Q: The target is a universal stress protein from Leuconostoc.

Target sequence: MAYKNILVAIDGSDVSNVLIKKAVEFAPQAHLDILTVVDTRSGGYFGTVVMNDDIIYQMEQDAEKVINKAYEYAKSLGHDNTDVHVRFGSPKQVIAREFPKDHNSDLIVVGKTGLSPLQRVMAGTVPAFVIQVADMDVLVMR

Starting minibinder sequence: MSLRERLFRLLEEELEGSEKGREILEEFKEKAKKLEKRGKPAYPVGVSADGDGVAFFIIKNAKNDEEAEEIIRRFREVFREEIEEARR

Backbone model:
């Protein structure tokens, strides 16, 4: 089986480049979609959040920096078949369901955050949800 | 024993040592049953060194054991250095 469309979900942490490098090594002929998701629920108090335009703009600018660095890294590895994306919403829902459906992803690559042994990789928040919910193959790494 | 049975046994050995691990294993098994009913048997592959997980790969769309083994071989090649480094 040859992967055609790989979703690499990053948050701009040190792990982001490891995810990209391994995705390129694993499937050098595949299209890479590098995604960062801005979590729009983190600032709400009562389940309803109205963010002003300045806050949203800054969050978007920060996310653009993350994916631009990721794009440059993929190019430095010689992988030009790469697009980068910013989405707003619930990270686990966007990564596990929405983005793969919209982009026909057949492999999802995510990193674990702040976990160590294999059991903790699977016990994490976003990676565990993606493993359980996504219909396609999933690679989780540290 | 089939490839899937071996892979699930290795996953069980990795996770059985804690209450959290056992909960994760049971939840994963429930999802794997649903995938199997849809004709998508799950192949869980872990890479662990010195008790630290390096990567976890789950294959859901392999047609048979032979295709899954090819994908697993490539996964192990790509993660060879991480495995060796972690075993120092």
């Amino acid at each position: 089986m040859a992967y055609k469309n790989i979703l690499v979900a990053i948050d701009g942490s040190d792990v982001s480049n490891v995810l990209i490098k391994k995705a390129v090594e694993f499937a050098p002929q595949a299209h890479l979609d590098i995604l960062t998701v801005v979590d729009t629920r983190s600032g709400g108090y009562f389940g309803t959040v109205v963010m002003n335009d300045d806050i949203i703009y800054q969050m978007e600018q920060d996310a653009e920096k993350v994916i631009n660095k990721a794009y440059e890294y993929a190019k430095s590895l010689g992988h030009d078949n790469t697009d980068v994306h910013v989405r707003f919403g619930s990270p686990k829902q966007v990564i596990a369901r929405e983005f793969p459906k919209d982009h026909n992803s057949d492999l999802i690559v995510v990193g674990k955050t702040g976990l160590s042994p294999l059991q903790r990789v699977m016990a994490g928040t976003v990676p565990a949800f993606v493993i359980q919910v996504a219909d396609m193959d999933v690679l989780v790494m540290r | 024993m089939s490839l899937r049975e071996r892979l699930f046994r290795l996953l069980e050995e990795e996770l059985e040592g804690s209450e959290k691990g056992r909960e994760i294993l049971e939840e994963f098994k429930e999802k794997a049953k649903k995938l199997e009913k849809r004709g998508k048997p799950a192949y869980p592959v872990g890479v662990s060194a010195d008790g630290d997980g390096v990567a976890f790969f789950i294959i859901k769309n392999a047609k048979n054991d032979e295709e899954a083994e090819e994908i697993i071989r490539r996964f192990r090649e790509v993660f060879r250095e991480e495995i060796e480094e972690a075993r120092r």

A: All structures and outcomes here come from a structural model, so they are plausible predictions that no measurement has verified.

Q: The first mutant combines A62L and R74K. The binder's loop residue Ala62 has no steady contact, while Arg74, in helix 3, lies against target Phe26 and hydrogen-bonds to the backbone of Glu25 and Phe26. What happens?

A: The pair is predicted to destabilize the complex greatly. Leu62 finds no steady partner, and Lys74 touches target Met1 and Phe26 without those hydrogen bonds. This mutant alone cannot show which swap is responsible.

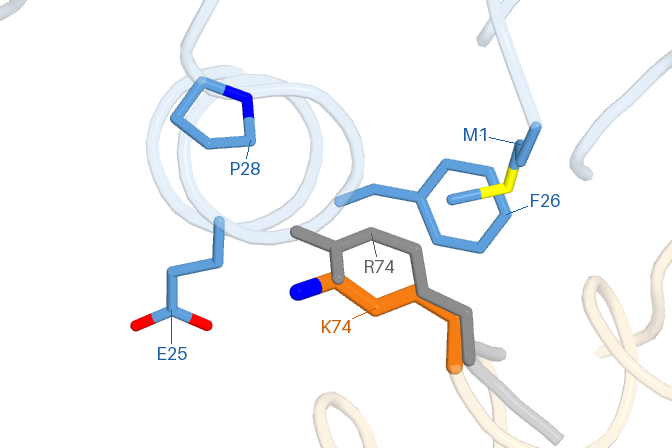
R74K near target Met1, Glu25, Phe26 and Pro28, with the old side chain gray, the new one orange and target residues blue. Throughout, dashed lines are the polar contacts of just the one model drawn; the text counts only contacts that most of the models share.

Q: What about E27F with E82D? Glu27, in helix 2, hydrogen-bonds to target Gln132, and Glu82, in helix 3, forms a salt bridge with target Lys22.

A: The ranking hardly moves, so the starting design remains the incumbent, the best so far. Phe27 rests on target Ala128 and Ile131, and Asp82 keeps the salt bridge. Nonpolar contact may offset the lost hydrogen bond.

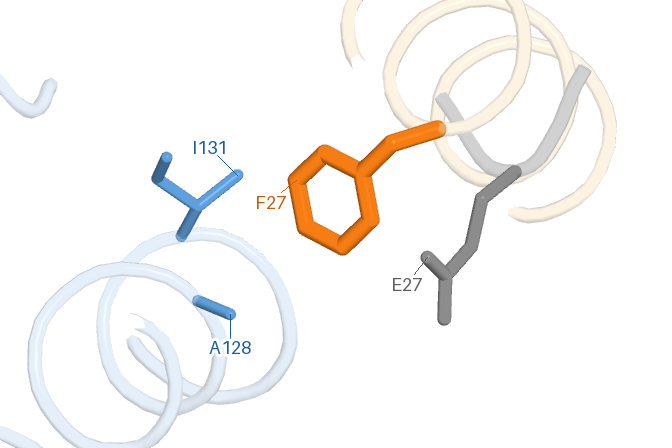
E27F beside target Ala128 and Ile131, with the old binder laid onto the new pose.

Q: And E27N with F75R? Besides Glu27's bond to target Gln132, this involves helix 3's Phe75, which sits against target Leu139.

A: This mutant ranks far lower, and the model cannot place it reliably. Putting a charge against leucine is probably costly, though Asn27 may contribute too.

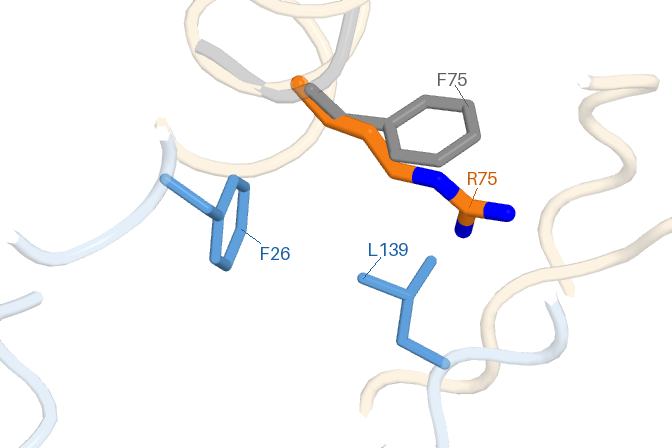
F75R with target Phe26 and Leu139.

Q: Phe56, in strand 2, touches target Leu118, Met122 and Ile131, and pairs its backbone with Val140. How does F56E fare?

A: It is disfavored by the calculation. Glu56 preserves the backbone pairing but loses the side-chain contacts, likely because a carboxylate suits that greasy patch poorly.

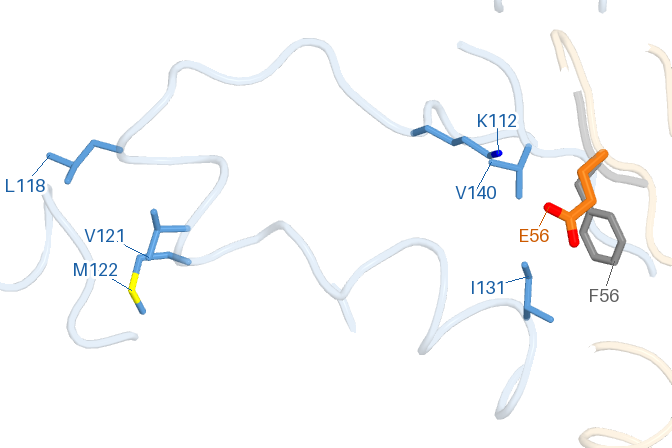
F56E among target Lys112, Leu118, Val121, Met122, Ile131 and Val140.

Q: Next is K60Q, in a loop. Lys60 hydrogen-bonds to the backbone of target Ile131 and Ala134, touches Met136, and bonds to Asp137 through its own backbone.

A: The swap is predicted to stabilize the complex, and this mutant becomes the incumbent. Gln60 bonds to the backbone of target Ala134 and Met136, adds contact with Asp135 and keeps the Asp137 bond. The pose shifts, giving the binder's Glu27 and Lys31 new hydrogen bonds. An amide can both donate and accept, which may suit this exposed backbone.

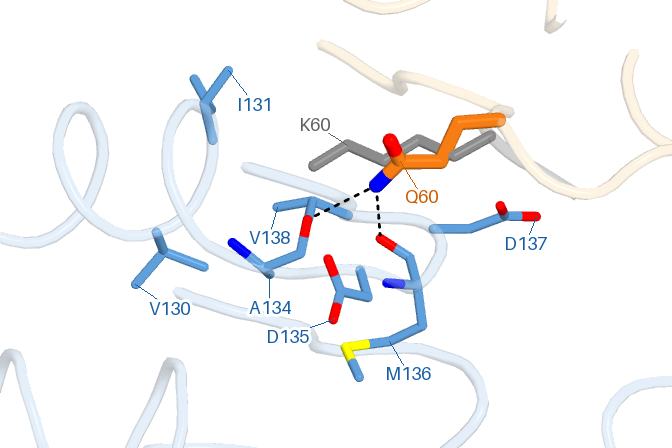
K60Q with target Val130, Ile131 and Ala134 through Val138.

Q: What does R74E do? In the incumbent, Arg74 touches target Met1 and Phe26 and bonds to the backbone of Glu25 and Phe26.

A: A weaker binder is expected. Glu74 retains only the Phe26 contact. Its negative charge is probably unwelcome near target Glu25 and the backbone carbonyls.

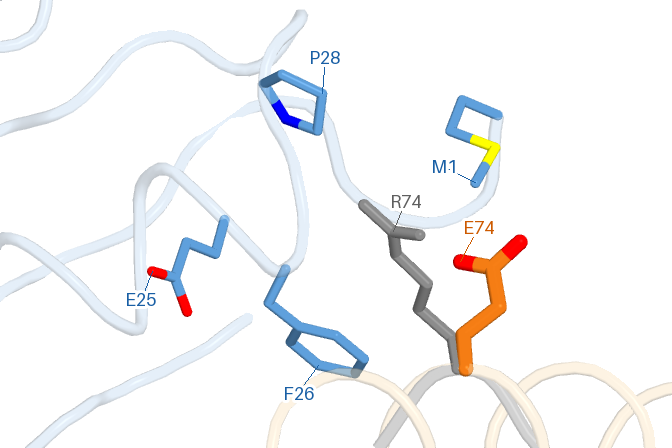
R74E near target Met1, Glu25, Phe26 and Pro28.

Q: Ala55, in strand 2, just grazes target Val140 and Met141. How about A55S?

A: It ranks lower. Ser55 brushes those residues and Arg142, while the binder's Lys34 and Gly53 lose hydrogen bonds to the target. A hydroxyl may be awkward beside the paired strands, but the local contacts give no clear explanation.

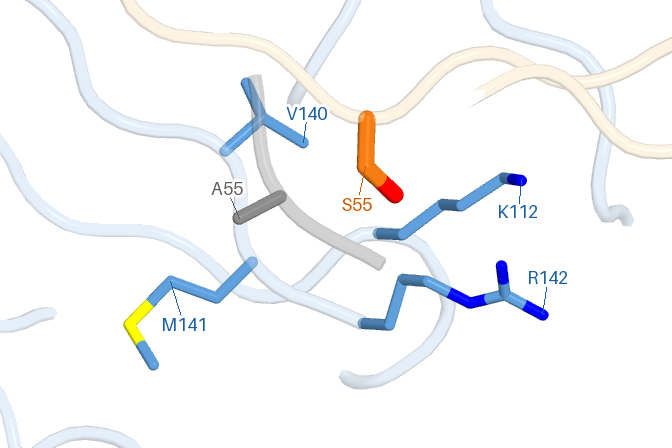
A55S with target Lys112, Val140, Met141 and Arg142.

Q: Then comes V78Q. Val78, in helix 3, nestles against target Glu25 and Phe26, and its backbone hydrogen-bonds to Lys22.

A: The calculation strongly disfavors it. Gln78 still touches Glu25 and Phe26, but the Lys22 bond disappears. A longer, polar side chain may keep the helix from seating closely.

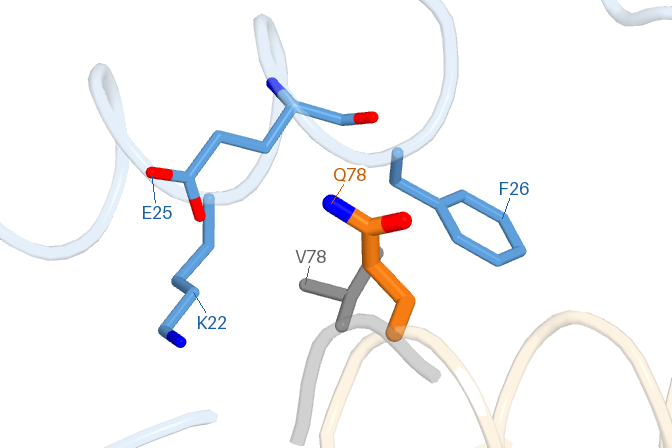
V78Q against target Lys22, Glu25 and Phe26.

Q: What of E30L, in helix 2, where Glu30 only skims target Gln132?

A: The prediction is essentially unchanged, and the incumbent stays. Leu30 makes equally faint contact, suggesting that this position matters little to the interface.

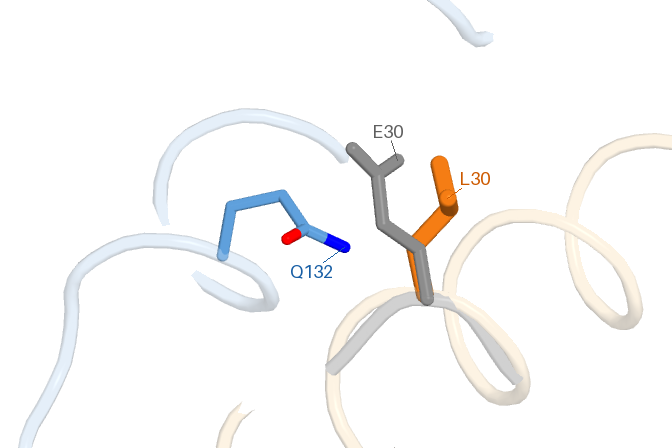
E30L beside target Gln132.

Q: Lys40 sits in a loop, in marginal contact with target Asp135. What follows from K40G?

A: A much weaker binder is predicted. Gly40 has no steady contact, and the binder's Ile58 and Ile59 lose contact with target Val138 and Asp137. So faint an original contact hardly explains this; lost charge attraction or a looser loop might.

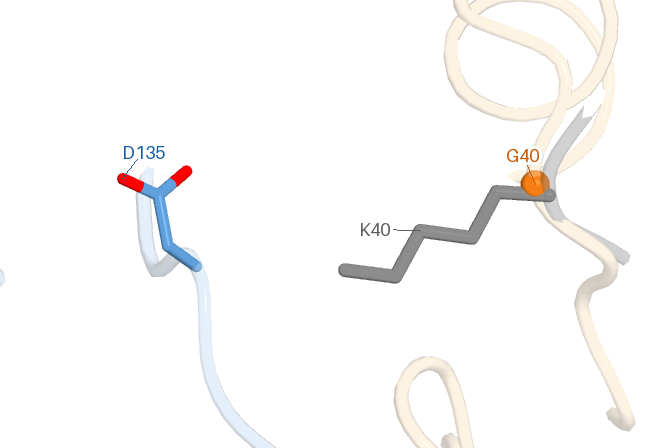
K40G near target Asp135.

Q: What if R74K comes alone, replacing the arginine that bonds to the backbone of target Glu25 and Phe26?

A: It ranks about level with the incumbent and is not kept. Lys74 touches only Phe26, so the hydrogen bonds seem dispensable if the positive charge remains. That casts suspicion on A62L in the first mutant, although the pose has since shifted.

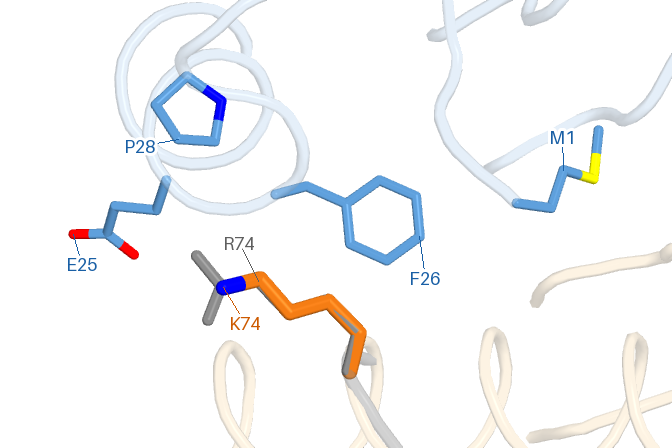
R74K with target Met1, Glu25, Phe26 and Pro28.

Q: Phe57, in strand 2, contacts target Tyr3, Phe26, Leu107, Val138 and Leu139. How does F57L compare?

A: The calculation favors it, making it the new incumbent. Leu57 touches just Phe26 and Leu139, while the binder's Phe75 now reaches target Phe26. The smaller hydrophobic side chain may let its neighbors settle better.

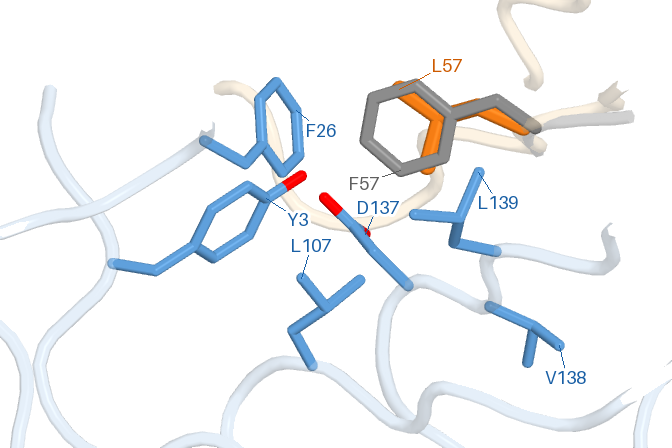
F57L among target Tyr3, Phe26, Leu107, Asp137, Val138 and Leu139.

Q: And K31I? Lys31, in helix 2, lies along target Ile131 and Gln132 and bonds to the backbone of Gln132 and Ala134.

A: This swap is predicted to destabilize the complex. Ile31 keeps only the Ile131 contact, and the binder's Glu27 loses contacts too. Lysine's amine probably caps the end of the target helix, which isoleucine cannot do.

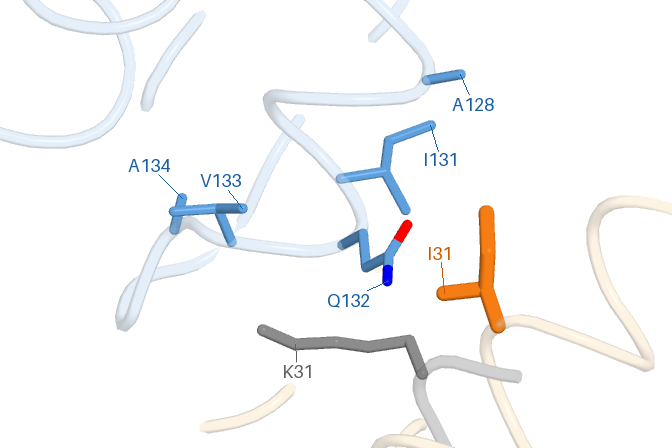
K31I with target Ala128 and Ile131 through Ala134.

Q: G53P and I58L come together in strand 2. Gly53 lightly brushes target Lys112 and Arg142, and Ile58 pairs its backbone with target Val138.

A: The mutant is expected to be a stronger binder and takes over as the incumbent. Pro53 leans on Lys112, and Leu58 maintains the pairing. Proline might stiffen the strand's start, but neither swap can be credited separately.

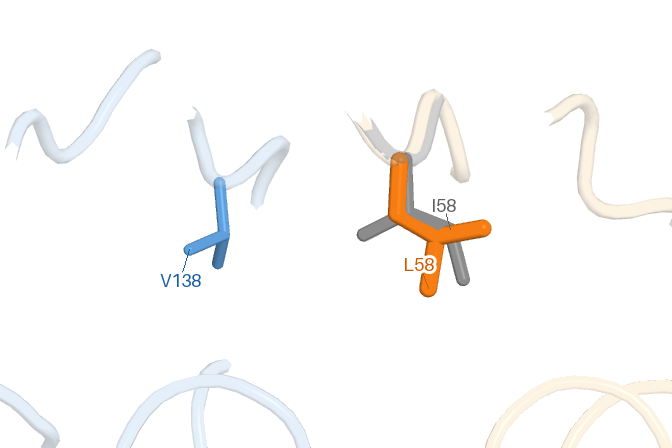
I58L beside target Val138.

Q: What about V54M with E67L? Val54, in strand 2, pairs its backbone with target Arg142, and Glu67, in helix 3, touches target Met1.

A: Together they leave the ranking much as it is, so neither is kept. Met54 holds the pairing and adds side-chain contact with Arg142, whereas Leu67 scarcely reaches Met1. The effects may be small or may cancel.

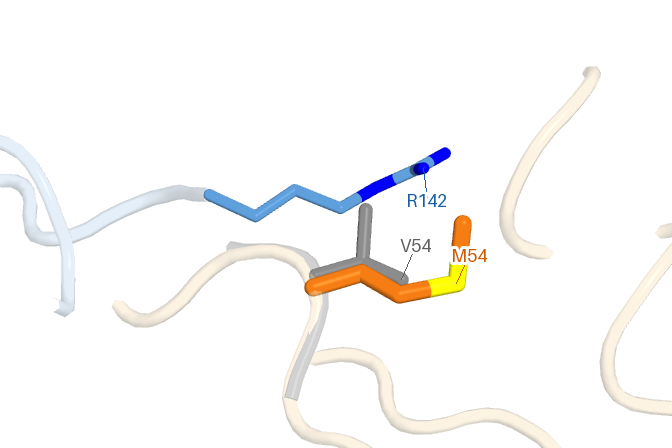
V54M beside target Arg142.

Q: Glu23, in helix 2, hydrogen-bonds to the backbone of target Met122. What does E23M bring?

A: No real change is predicted, and the incumbent stands. Met23 loses the bond and only grazes target Arg120, Val121 and Met122. That bond, probably exposed to water, seems to contribute little.

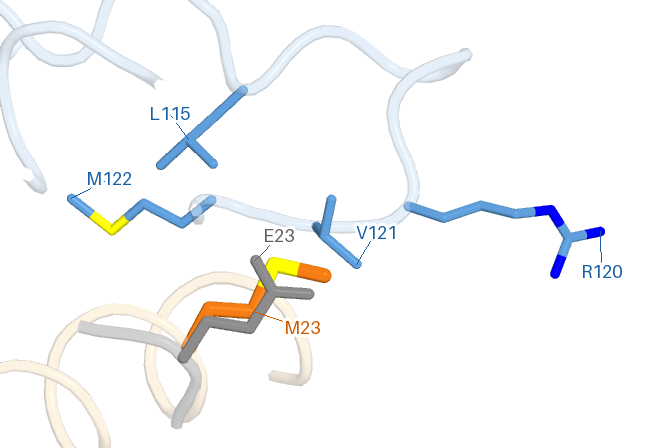
E23M near target Leu115, Arg120, Val121 and Met122.

Q: How does K31P fare, replacing the lysine that touches target Ile131 and Gln132 and bonds to the backbone of Gln132 and Ala134?

A: It ranks far lower. Pro31 still touches Ile131 and Gln132, but the hydrogen bonds vanish, as do those from the binder's Glu27 to Gln132. Like isoleucine, proline cannot cap the target helix, and it likely distorts helix 2 as well.

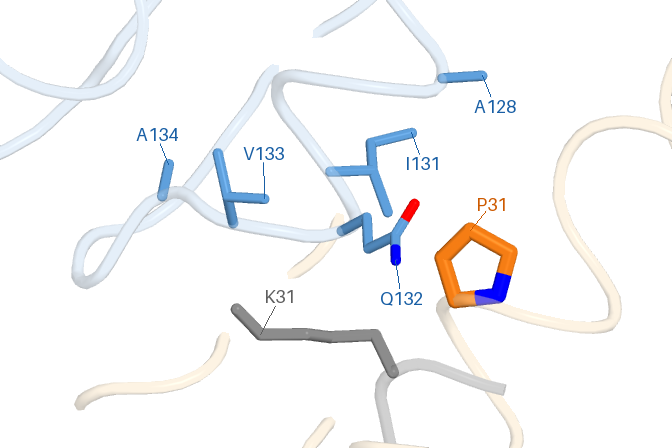
K31P with target Ala128 and Ile131 through Ala134.

Q: Which design is best overall?

A: The incumbent carrying G53P, F57L, I58L and K60Q ranks far above the start, with a confidently predicted interface.

Final sequence: MSLRERLFRLLEEELEGSEKGREILEEFKEKAKKLEKRGKPAYPVGVSADGDPVAFLLIQNAKNDEEAEEIIRRFREVFREEIEEARR

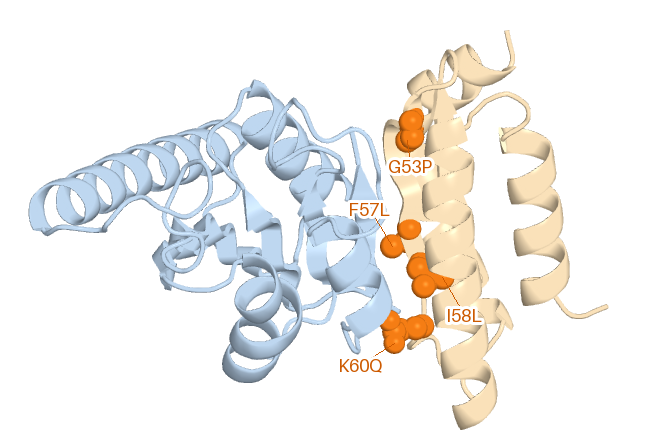
The whole final complex, with the target pale blue, the binder pale orange and side chains that differ from the start as orange spheres.

Q: What does this target want from a binder?

A: The predictions favor a strand whose backbone at binder positions 54, 56 and 58 pairs with target Arg142, Val140 and Val138. Along it, they prefer alanine to serine at 55, a hydrophobic residue at 56 and leucine over phenylalanine at 57, with Pro53 and Leu58 favored as a pair.

On one side, the binder's Gln60 and Lys31 supply hydrogen bonds to the target backbone between Gln132 and Met136. On the other, helix 3 covers target Phe26 and Leu139, favoring compact, nonpolar Val78, a positive charge at 74 and probably hydrophobic Phe75. Binder positions 23 and 30 appear tolerant.

The calculations argue against glutamate at 56 or 74, glutamine at 78, isoleucine or proline at 31 and glycine at 40. Leu62 and Arg75 are also suspect, though neither appears alone.